# Side-chain swaps in a minibinder against a nucleotidyltransferase domain protein

The target, a polymerase beta nucleotidyltransferase domain-containing protein from Pseudomonadota: MHAALETLTLSPEQLEIIRQILHRHVPQYAVWAFGSRTKGTAKPYSDLDLAVITTREPLPLSVHADLTDAFSESDLPWKVDLADWQLLSEAFRTEIAKHYVVLQKADKTNRLPENPRPPKH

The starting minibinder, 90 residues long: MLSFDELLDRIEAAIAAGDASPAEIVERYLDELRPFFGDEDATRRFPRRVSYASKEYARRQGITDDLELYLVQEPARDEAFDLWVEAARQ

Folding the sequences together gives this model.
């Protein structure tokens, strides 16, 4: 069951930073927030837990690394922990699915190359 | 004399070694951590580093399940934060 975006314990400015980073690096994937910031139990410096909803294969390692670096270099005051849906156990997926917030919807018209890889250039 | 980063490294290593609970180890270091209690960056980083070390300790105890490892993080972070804040009030 997903919750409304307003239940996240984030400022509007923080949310905009997160959305811009997600759109720049993984615009094709749905991304869910889970954990304490979605449940009202977050402490001031709690991490933000995100799941990138991969469907066939996990993110290429370079894409995962670039996304991690972008969050690390941002002005966010806490860490963003990234989970790759394809790499999670079924038990972990079931736990996340109990309570999550959709931060980014999958773009059904934004197709990836057949083997999704970071653009070269 | 020790920097905050050096203290964190020592605390993390002690937690990972598994000689005592994370709370007991943090308590051993509170006097040395005192200079950093007013530092916003240190306050933000400390609970996260304890949480990570607690997860590594769980791995050494044989926990390999990703959900079980994830579930260690929040209680460890919350307890470390509470110990830090309580010590800062004294």
């Amino acid at each position: 069951m997903h919750a409304a975006l307003e239940t996240l314990t984030l400022s509007p400015e923080q949310l905009e930073i997160i959305r811009q980073i997600l759109h720049r690096h993984v615009p094709q994937y749905a991304v869910w927030a889970f954990g304490s910031r979605t449940k009202g139990t977050a402490k001031p410096y709690s991490d933000l837990d995100l799941a990138v909803i991969t469907t066939r294969e996990p993110l290429p390692l370079s894409v995962h690394a670039d996304l991690t670096d972008a969050f690390s270099e941002s002005d966010l005051p806490w860490k963003v922990d990234l989970a790759d849906w394809q790499l999670l156990s079924e038990a972990f997926r079931t736990e996340i699915a109990k309570h999550y917030v959709v931060l980014q919807k999958a773009d059904k018209t934004n197709r990836l190359p057949e083997n999704p890889r970071p653009p070269k250039h | 004399m020790l920097s905050f980063d050096e203290l964190l490294d020592r605390i993390e290593a002690a937690i990972a070694a598994g000689d005592a609970s994370p709370a007991e180890i943090v308590e051993r270091y509170l006097d040395e951590l005192r200079p950093f209690f007013g530092d916003e960056d240190a306050t933000r980083r400390f609970p996260r580093r304890v949480s990570y070390a607690s997860k590594e300790y769980a791995r050494r105890q044989g926990i390999t399940d990703d959900l079980e490892l994830y579930l260690v993080q929040e209680p460890a972070r919350d307890e470390a934060f509470d110990l830090w804040v309580e010590a800062a009030r004294q």

In the starting model, the binder met the target with its third and fourth helices. Helix 3 lay against target loop residues Tyr45, Pro77 and Lys79. Helix 4 ran from the target's Ser89 and the helical patch around Phe92, past Phe34 and Asp49, to the loop bearing Lys43. All structures and outcomes here were computed, with each effect judged by comparing predicted interfaces, and nothing was measured.

## 1. F81L

F81L left predicted binding about the same. On binder helix 4, Phe81 had packed against target Pro44, and the smaller leucine settled against Tyr45 instead. New hydrogen bonds appeared elsewhere, from binder Arg48 to the target backbone and from binder Ser51 to target Asp47, without a net benefit. The starting design remained the running best.

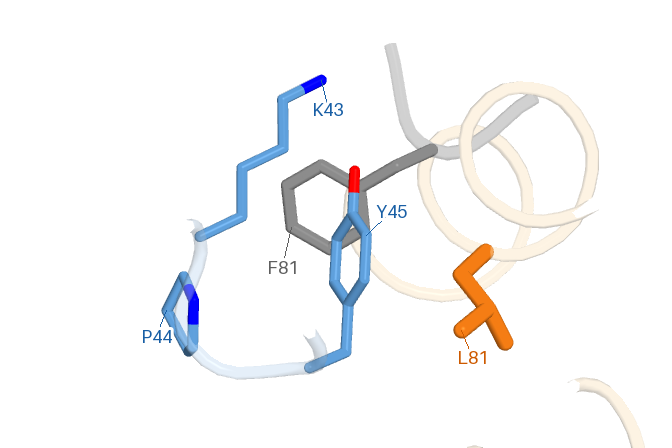
F81L beside target Lys43, Pro44 and Tyr45, with the old side chain gray, the new one orange and target residues blue. In every panel, a dashed line is a polar contact in that particular model; the description keeps to bonds found in a majority of the models.

## 2. D66F

With D66F, the modelled interface deteriorated sharply, and no reliable pose emerged. Asp66, on binder helix 4, had hydrogen-bonded to both the side chain and backbone of target Ser89 while touching Phe92. A phenyl ring cannot make those bonds and needs more room, either of which could explain the loss.

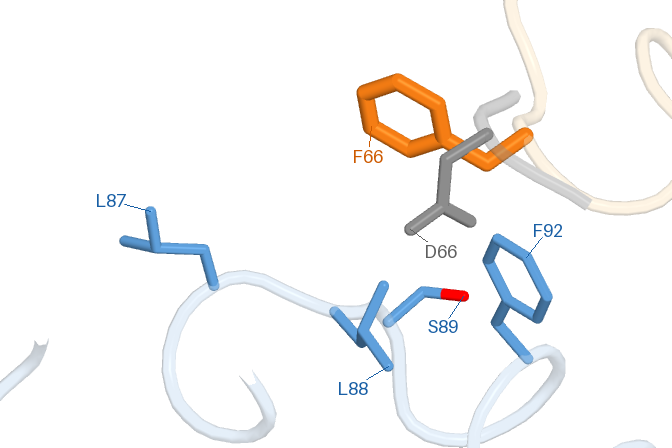
D66F, laid onto the earlier pose, near target Leu87, Leu88, Ser89 and Phe92.

## 3. S54V+Q73Y+F81L

S54V+Q73Y+F81L gave a better predicted binder, which became the running best. Gln73 on binder helix 4 had only grazed target Asp81, whereas tyrosine hydrogen-bonded to target Asp47 and packed against it and Lys79. Binder position 54 made no steady contact before or after, and Leu81 again lay on target Tyr45. Binder Arg48 gained bonds to the backbone of target Ser72 and Leu76, as in step 1. Tyr73 seems the likeliest contributor, although this step did not isolate it.

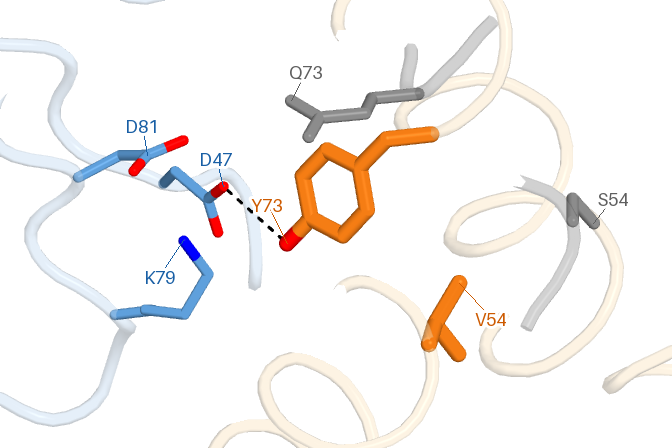
Q73Y and S54V, with target Asp47, Lys79 and Asp81.

## 4. K55A

The predicted effect of K55A was negative. Lys55, on binder helix 3, had formed a salt bridge with target Asp81 while sitting close to the like-charged Lys79. Alanine made no steady contact, and binder Tyr73 also lost its packing on target Lys79. The bridge was apparently worth more than relief from the repulsion.

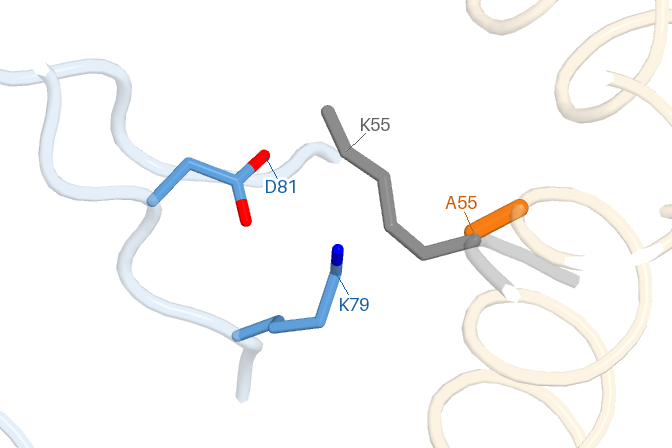
K55A opposite target Lys79 and Asp81.

## 5. L67I+E74K+R77I

L67I+E74K+R77I was predicted to bind far worse, and the binder could not be placed with confidence. On helix 4, Leu67 had packed against target Ala91, Phe92 and Glu95, and Arg77 had paired with target Asp47. Lysine at 74 might have eased the repulsion between binder Glu74 and target Asp49, but it came with a reshaped hydrophobic side chain and the removal of a bridging charge. Their effects cannot be separated.

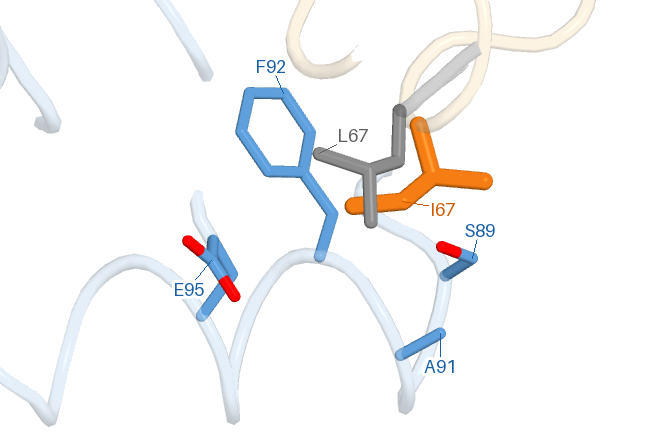
L67I beside target Ser89, Ala91, Phe92 and Glu95.

## 6. R48F+S51D+R77E

R48F+S51D+R77E made a much poorer predicted binder. Binder Arg48 had bonded to the backbone of target Ser72 and Leu76 and packed on Pro77 and Trp78; phenylalanine touched only Lys79. Asp51 gained a salt bridge to that lysine, but Glu77 turned the attraction to target Asp47 into repulsion, and binder Tyr73 lost hold of Asp47 too. Together, these losses probably outweighed the new bridge.

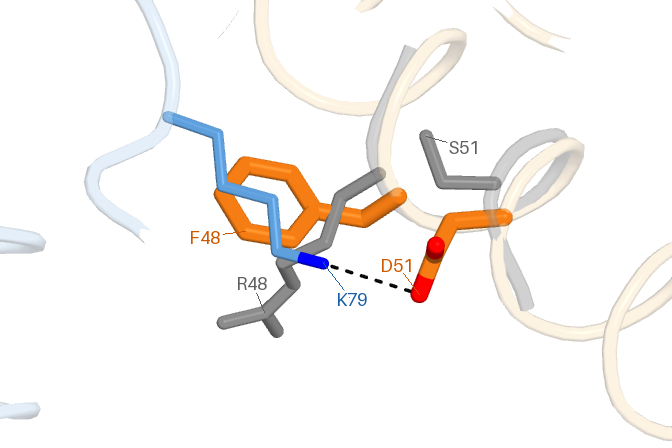
R48F and S51D near target Lys79, with the old binder laid onto the new pose.

## 7. D78M

D78M was predicted to diminish binding. Methionine on binder helix 4 packed against target Lys43 and Tyr45, just as the aspartate had. Elsewhere, binder Arg77 gained contact with target Tyr45, but binder Glu74 approached the like-charged Asp47, and packing on target Pro77 and Lys79 was reduced. An acid may suit the neighbourhood of Lys43, though the local contacts do not settle the cause.

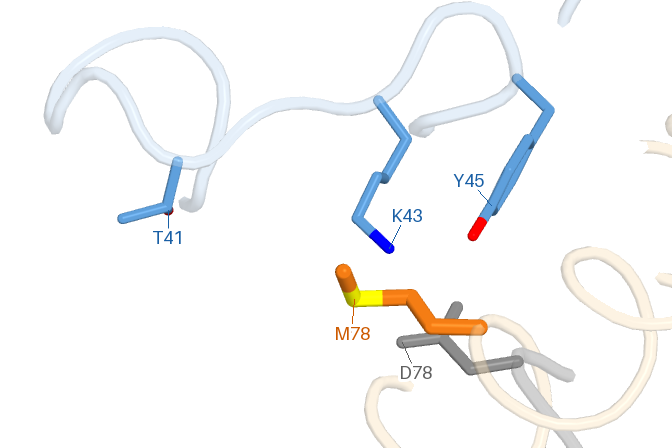
D78M alongside target Thr41, Lys43 and Tyr45.

## 8. R48D+L81T+D82E

After R48D+L81T+D82E, the modelled interface deteriorated and the pose shifted. Binder Asp48 formed a salt bridge with target Lys79, giving up the arginine's backbone bonds. Thr81 still touched target Tyr45, and Glu82 kept the bridge to target Lys43 but lacked the aspartate's hydrogen bond to Tyr45. The bridge from binder Lys55 to target Asp81 also broke. As in step 6, pairing with Lys79 did not appear to cover the losses.

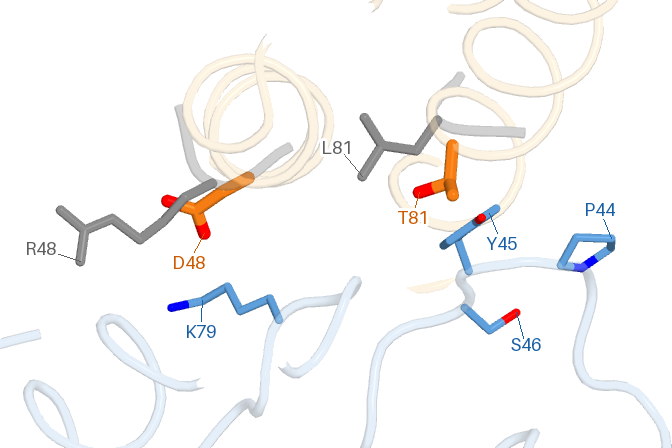
R48D and L81T with target Pro44, Tyr45, Ser46 and Lys79, the old binder laid onto the new pose.

## 9. S51F

S51F had a strongly negative predicted effect. Ser51, on binder helix 3, had only brushed target Asp47 and Lys79. Phenylalanine packed against target Lys79 and Asp81, while binder Arg48 lost its packing on target Pro77 and Trp78. A bulky, nonpolar ring among these charges probably disturbed the neighbouring fit.

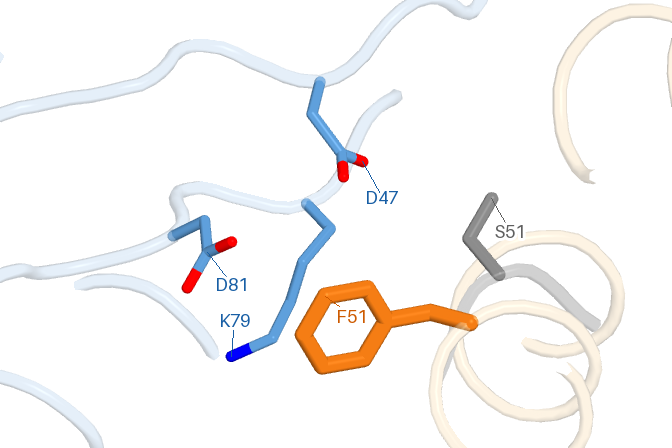
S51F among target Asp47, Lys79 and Asp81.

## 10. L67H+Y70I+D78Y

Predicted binding fell steeply with L67H+Y70I+D78Y, leaving no trustworthy pose. Binder Leu67 and Tyr70 had both packed on target Phe92, with Tyr70 also reaching Phe34. A more polar histidine and a shorter isoleucine may cover those rings poorly, but the bulky replacement for Asp78, beside target Lys43 and Tyr45, could equally have mattered.

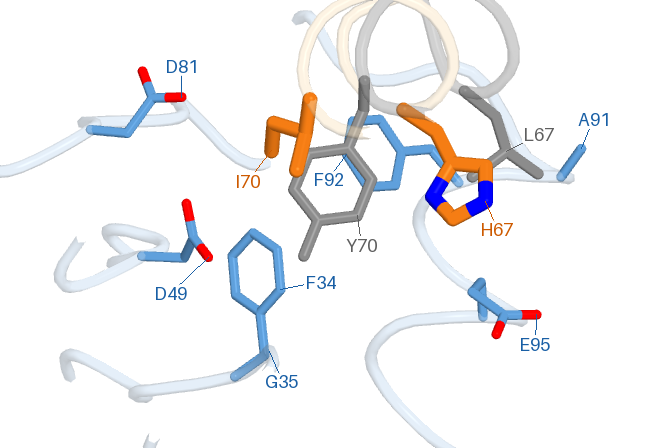
L67H and Y70I, laid onto the earlier pose, with target Phe34, Gly35, Asp49, Asp81, Ala91, Phe92 and Glu95.

## 11. P47V

P47V was predicted to boost binding and was carried forward as the running best. Pro47, on binder helix 3, had scarcely reached target Tyr45, while valine packed against both Tyr45 and Trp78. Binder Arg44 also gained packing on target Pro77, and binder Asp82 on Tyr45. The branched hydrocarbon plausibly fitted the aromatic rings better, and restoring a backbone NH may have helped the helix.

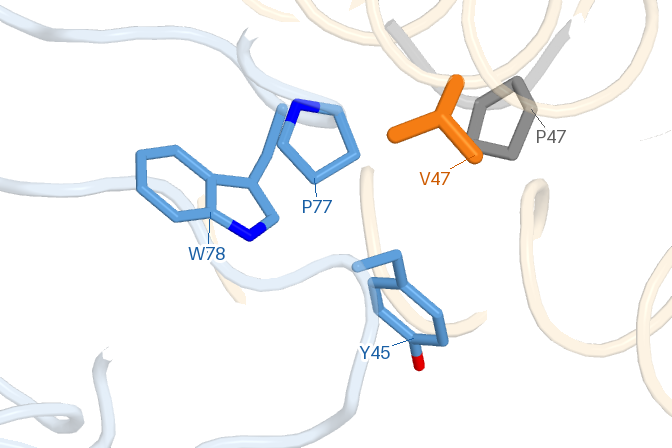
P47V next to target Tyr45, Pro77 and Trp78.

## 12. D66T+D78I+L81F

D66T+D78I+L81F was a far poorer predicted binder, with no dependable placement. Threonine can hydrogen-bond, but it lacks the carboxylate that binder Asp66 had presented to target Ser89. Isoleucine removed the acid beside target Lys43 and Tyr45. Since phenylalanine and leucine at binder position 81 had been about equivalent in step 1, the aspartate swaps are the likelier causes.

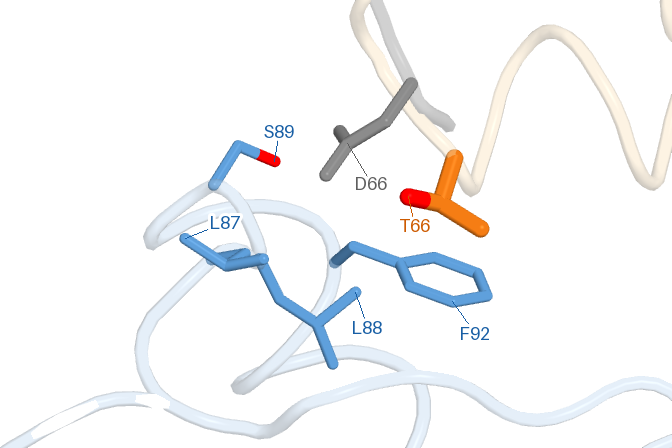
D66T near target Leu87, Leu88, Ser89 and Phe92.

## 13. Y70F+D78A+D82L

For Y70F+D78A+D82L, the predicted effect was severely negative and the pose became uncertain. Binder position 70 kept a ring of the kind that had packed on target Phe34 and Phe92, but lost its hydroxyl. The other swaps stripped the acids facing target Lys43 and Tyr45, including Asp82, which had salt-bridged the former and hydrogen-bonded the latter. That loss is a plausible cause, though it was not tested separately.

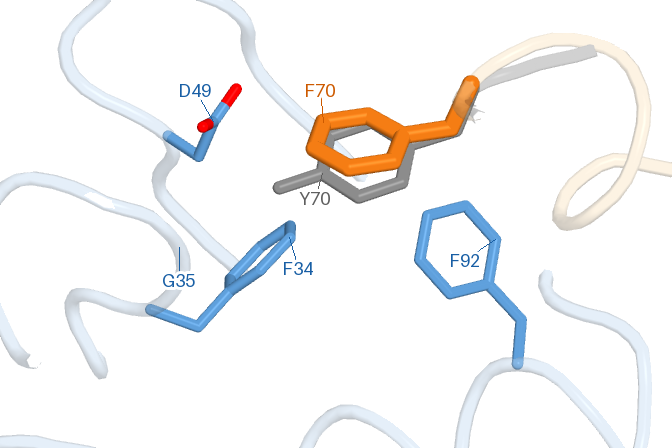
Y70F, laid onto the earlier pose, with target Phe34, Gly35, Asp49 and Phe92.

## 14. Y73F

Y73F was predicted to bind much worse. The binder's ring still packed against target Asp47, but the hydrogen bond went with the hydroxyl. Some packing on target Ser72, Ser89 and Tyr45 disappeared as well. This swap isolated the hydroxyl and suggests that its bond to Asp47 helped seat the whole interface.

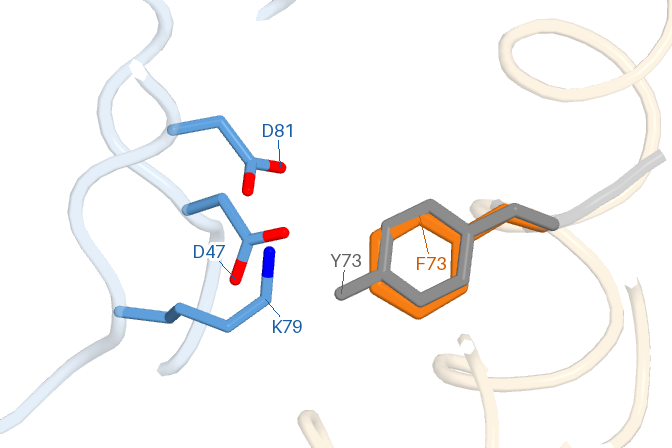
Y73F facing target Asp47, Lys79 and Asp81.

## 15. K55Y+L67V+R77A

The modelled interface deteriorated badly with K55Y+L67V+R77A, and no convincing pose remained. The swaps removed the charges that had paired binder Lys55 with target Asp81 and binder Arg77 with target Asp47. They also shortened the side chain lying on target Ala91, Phe92 and Glu95. Any of these could have contributed.

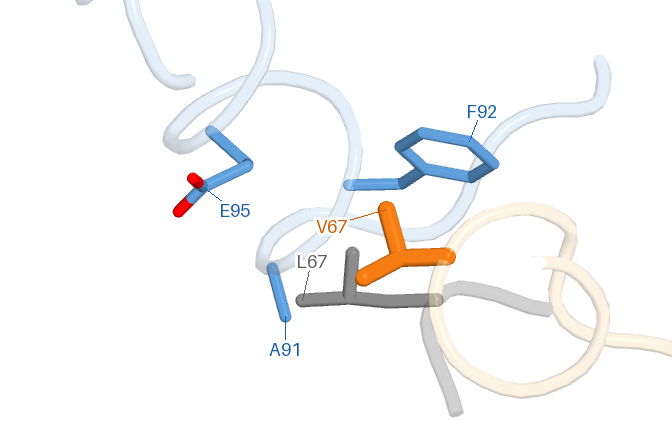
L67V, laid onto the earlier pose, beside target Ala91, Phe92 and Glu95.

## 16. K55R+D78L+D82E

K55R+D78L+D82E was predicted to diminish binding greatly, and its pose was unreliable. Binder positions 55 and 82 kept their charges, but longer side chains may have paired less well with target Asp81 and Lys43. Leucine at 78 put a hydrophobic group by target Lys43 and Tyr45, as methionine had in step 7. No single swap can be blamed.

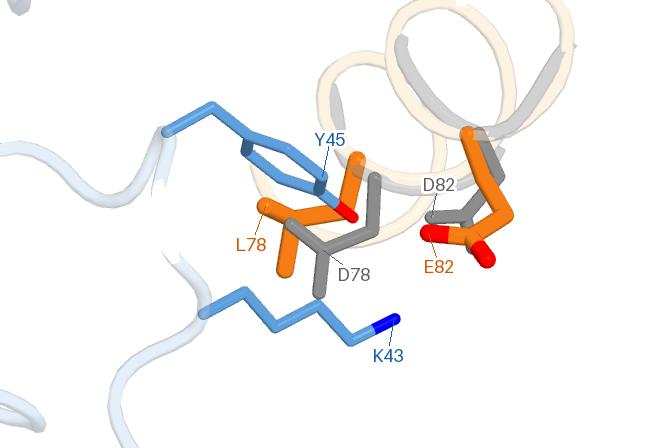
D82E and D78L, laid onto the earlier pose, near target Lys43 and Tyr45.

## 17. R48N+K55I+Y70R

R48N+K55I+Y70R produced a much weaker predicted binder that lacked a well-defined pose. Binder Arg48 had by now been bonding to the backbone of target Ser72, Ser74 and Leu76, a span probably beyond the shorter asparagine. Isoleucine could not bridge to target Asp81, and arginine at 70 set a charge where a ring had met target Phe34 and Phe92.

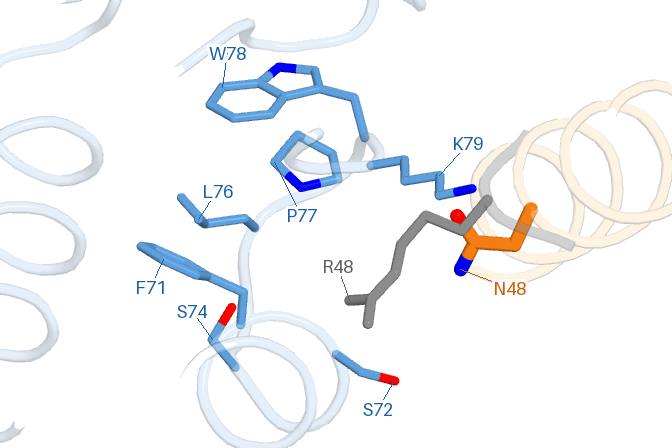
R48N with target Phe71, Ser72, Ser74, Leu76, Pro77, Trp78 and Lys79.

## 18. V47T+K55E+D78V

With V47T+K55E+D78V, predicted binding was far worse. Binder Thr47 kept valine's packing on target Tyr45 and Trp78, and Val78 still touched target Lys43 and Tyr45. Glu55 gained a bridge to target Lys79 but now sat by the like-charged Asp81. That reversal is a reasonable suspect, although a polar group against the rings or the missing acid at 78 may also have hurt.

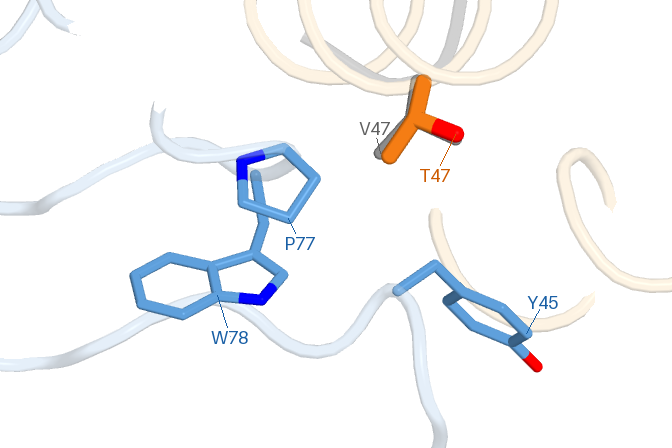
V47T against target Tyr45, Pro77 and Trp78.

## What the target wants from a binder

The best design overall came from step 11 and carried P47V+S54V+Q73Y+F81L. It had a confidently modelled interface and was predicted to bind far better than the start.

Its sequence: MLSFDELLDRIEAAIAAGDASPAEIVERYLDELRPFFGDEDATRRFVRRVSYAVKEYARRQGITDDLELYLVYEPARDEALDLWVEAARQ

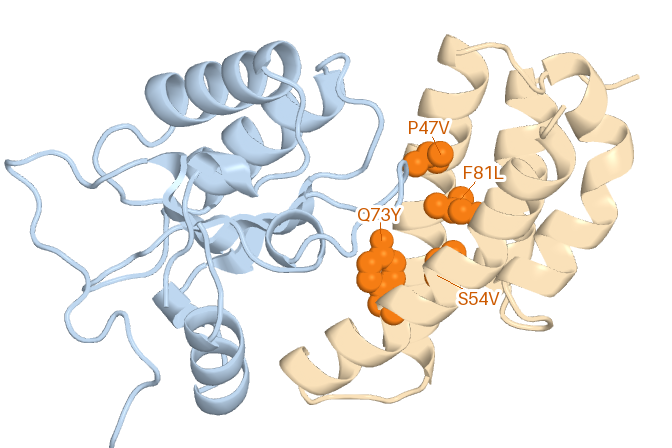
The whole final complex, with the target pale blue, the binder pale orange and side chains that differ from the start as orange spheres.

On binder helix 3, the predictions favor a compact hydrophobic residue, valine, at 47 against target Tyr45 and Trp78, a small side chain at 51, and lysine at 55 to pair with target Asp81. They also favor keeping Arg48 to reach the backbone of target Ser72, Ser74 and Leu76, though it was only replaced alongside other swaps.

On helix 4, single swaps support tyrosine at 73, with its hydroxyl on target Asp47, aspartate at 66 against target Ser89, and aspartate at 78 beside target Lys43 and Tyr45. Combined swaps give weaker grounds for keeping Leu67 and Tyr70 on the patch around target Phe92, Arg77 on target Asp47, and Asp82 on target Lys43. Position 81 accepted leucine or phenylalanine.

The predictions argue against bulky rings at binder positions 51 and 66, against replacing hydrogen-bonding or charged groups with hydrocarbon, and against giving up established contacts for a salt bridge to target Lys79.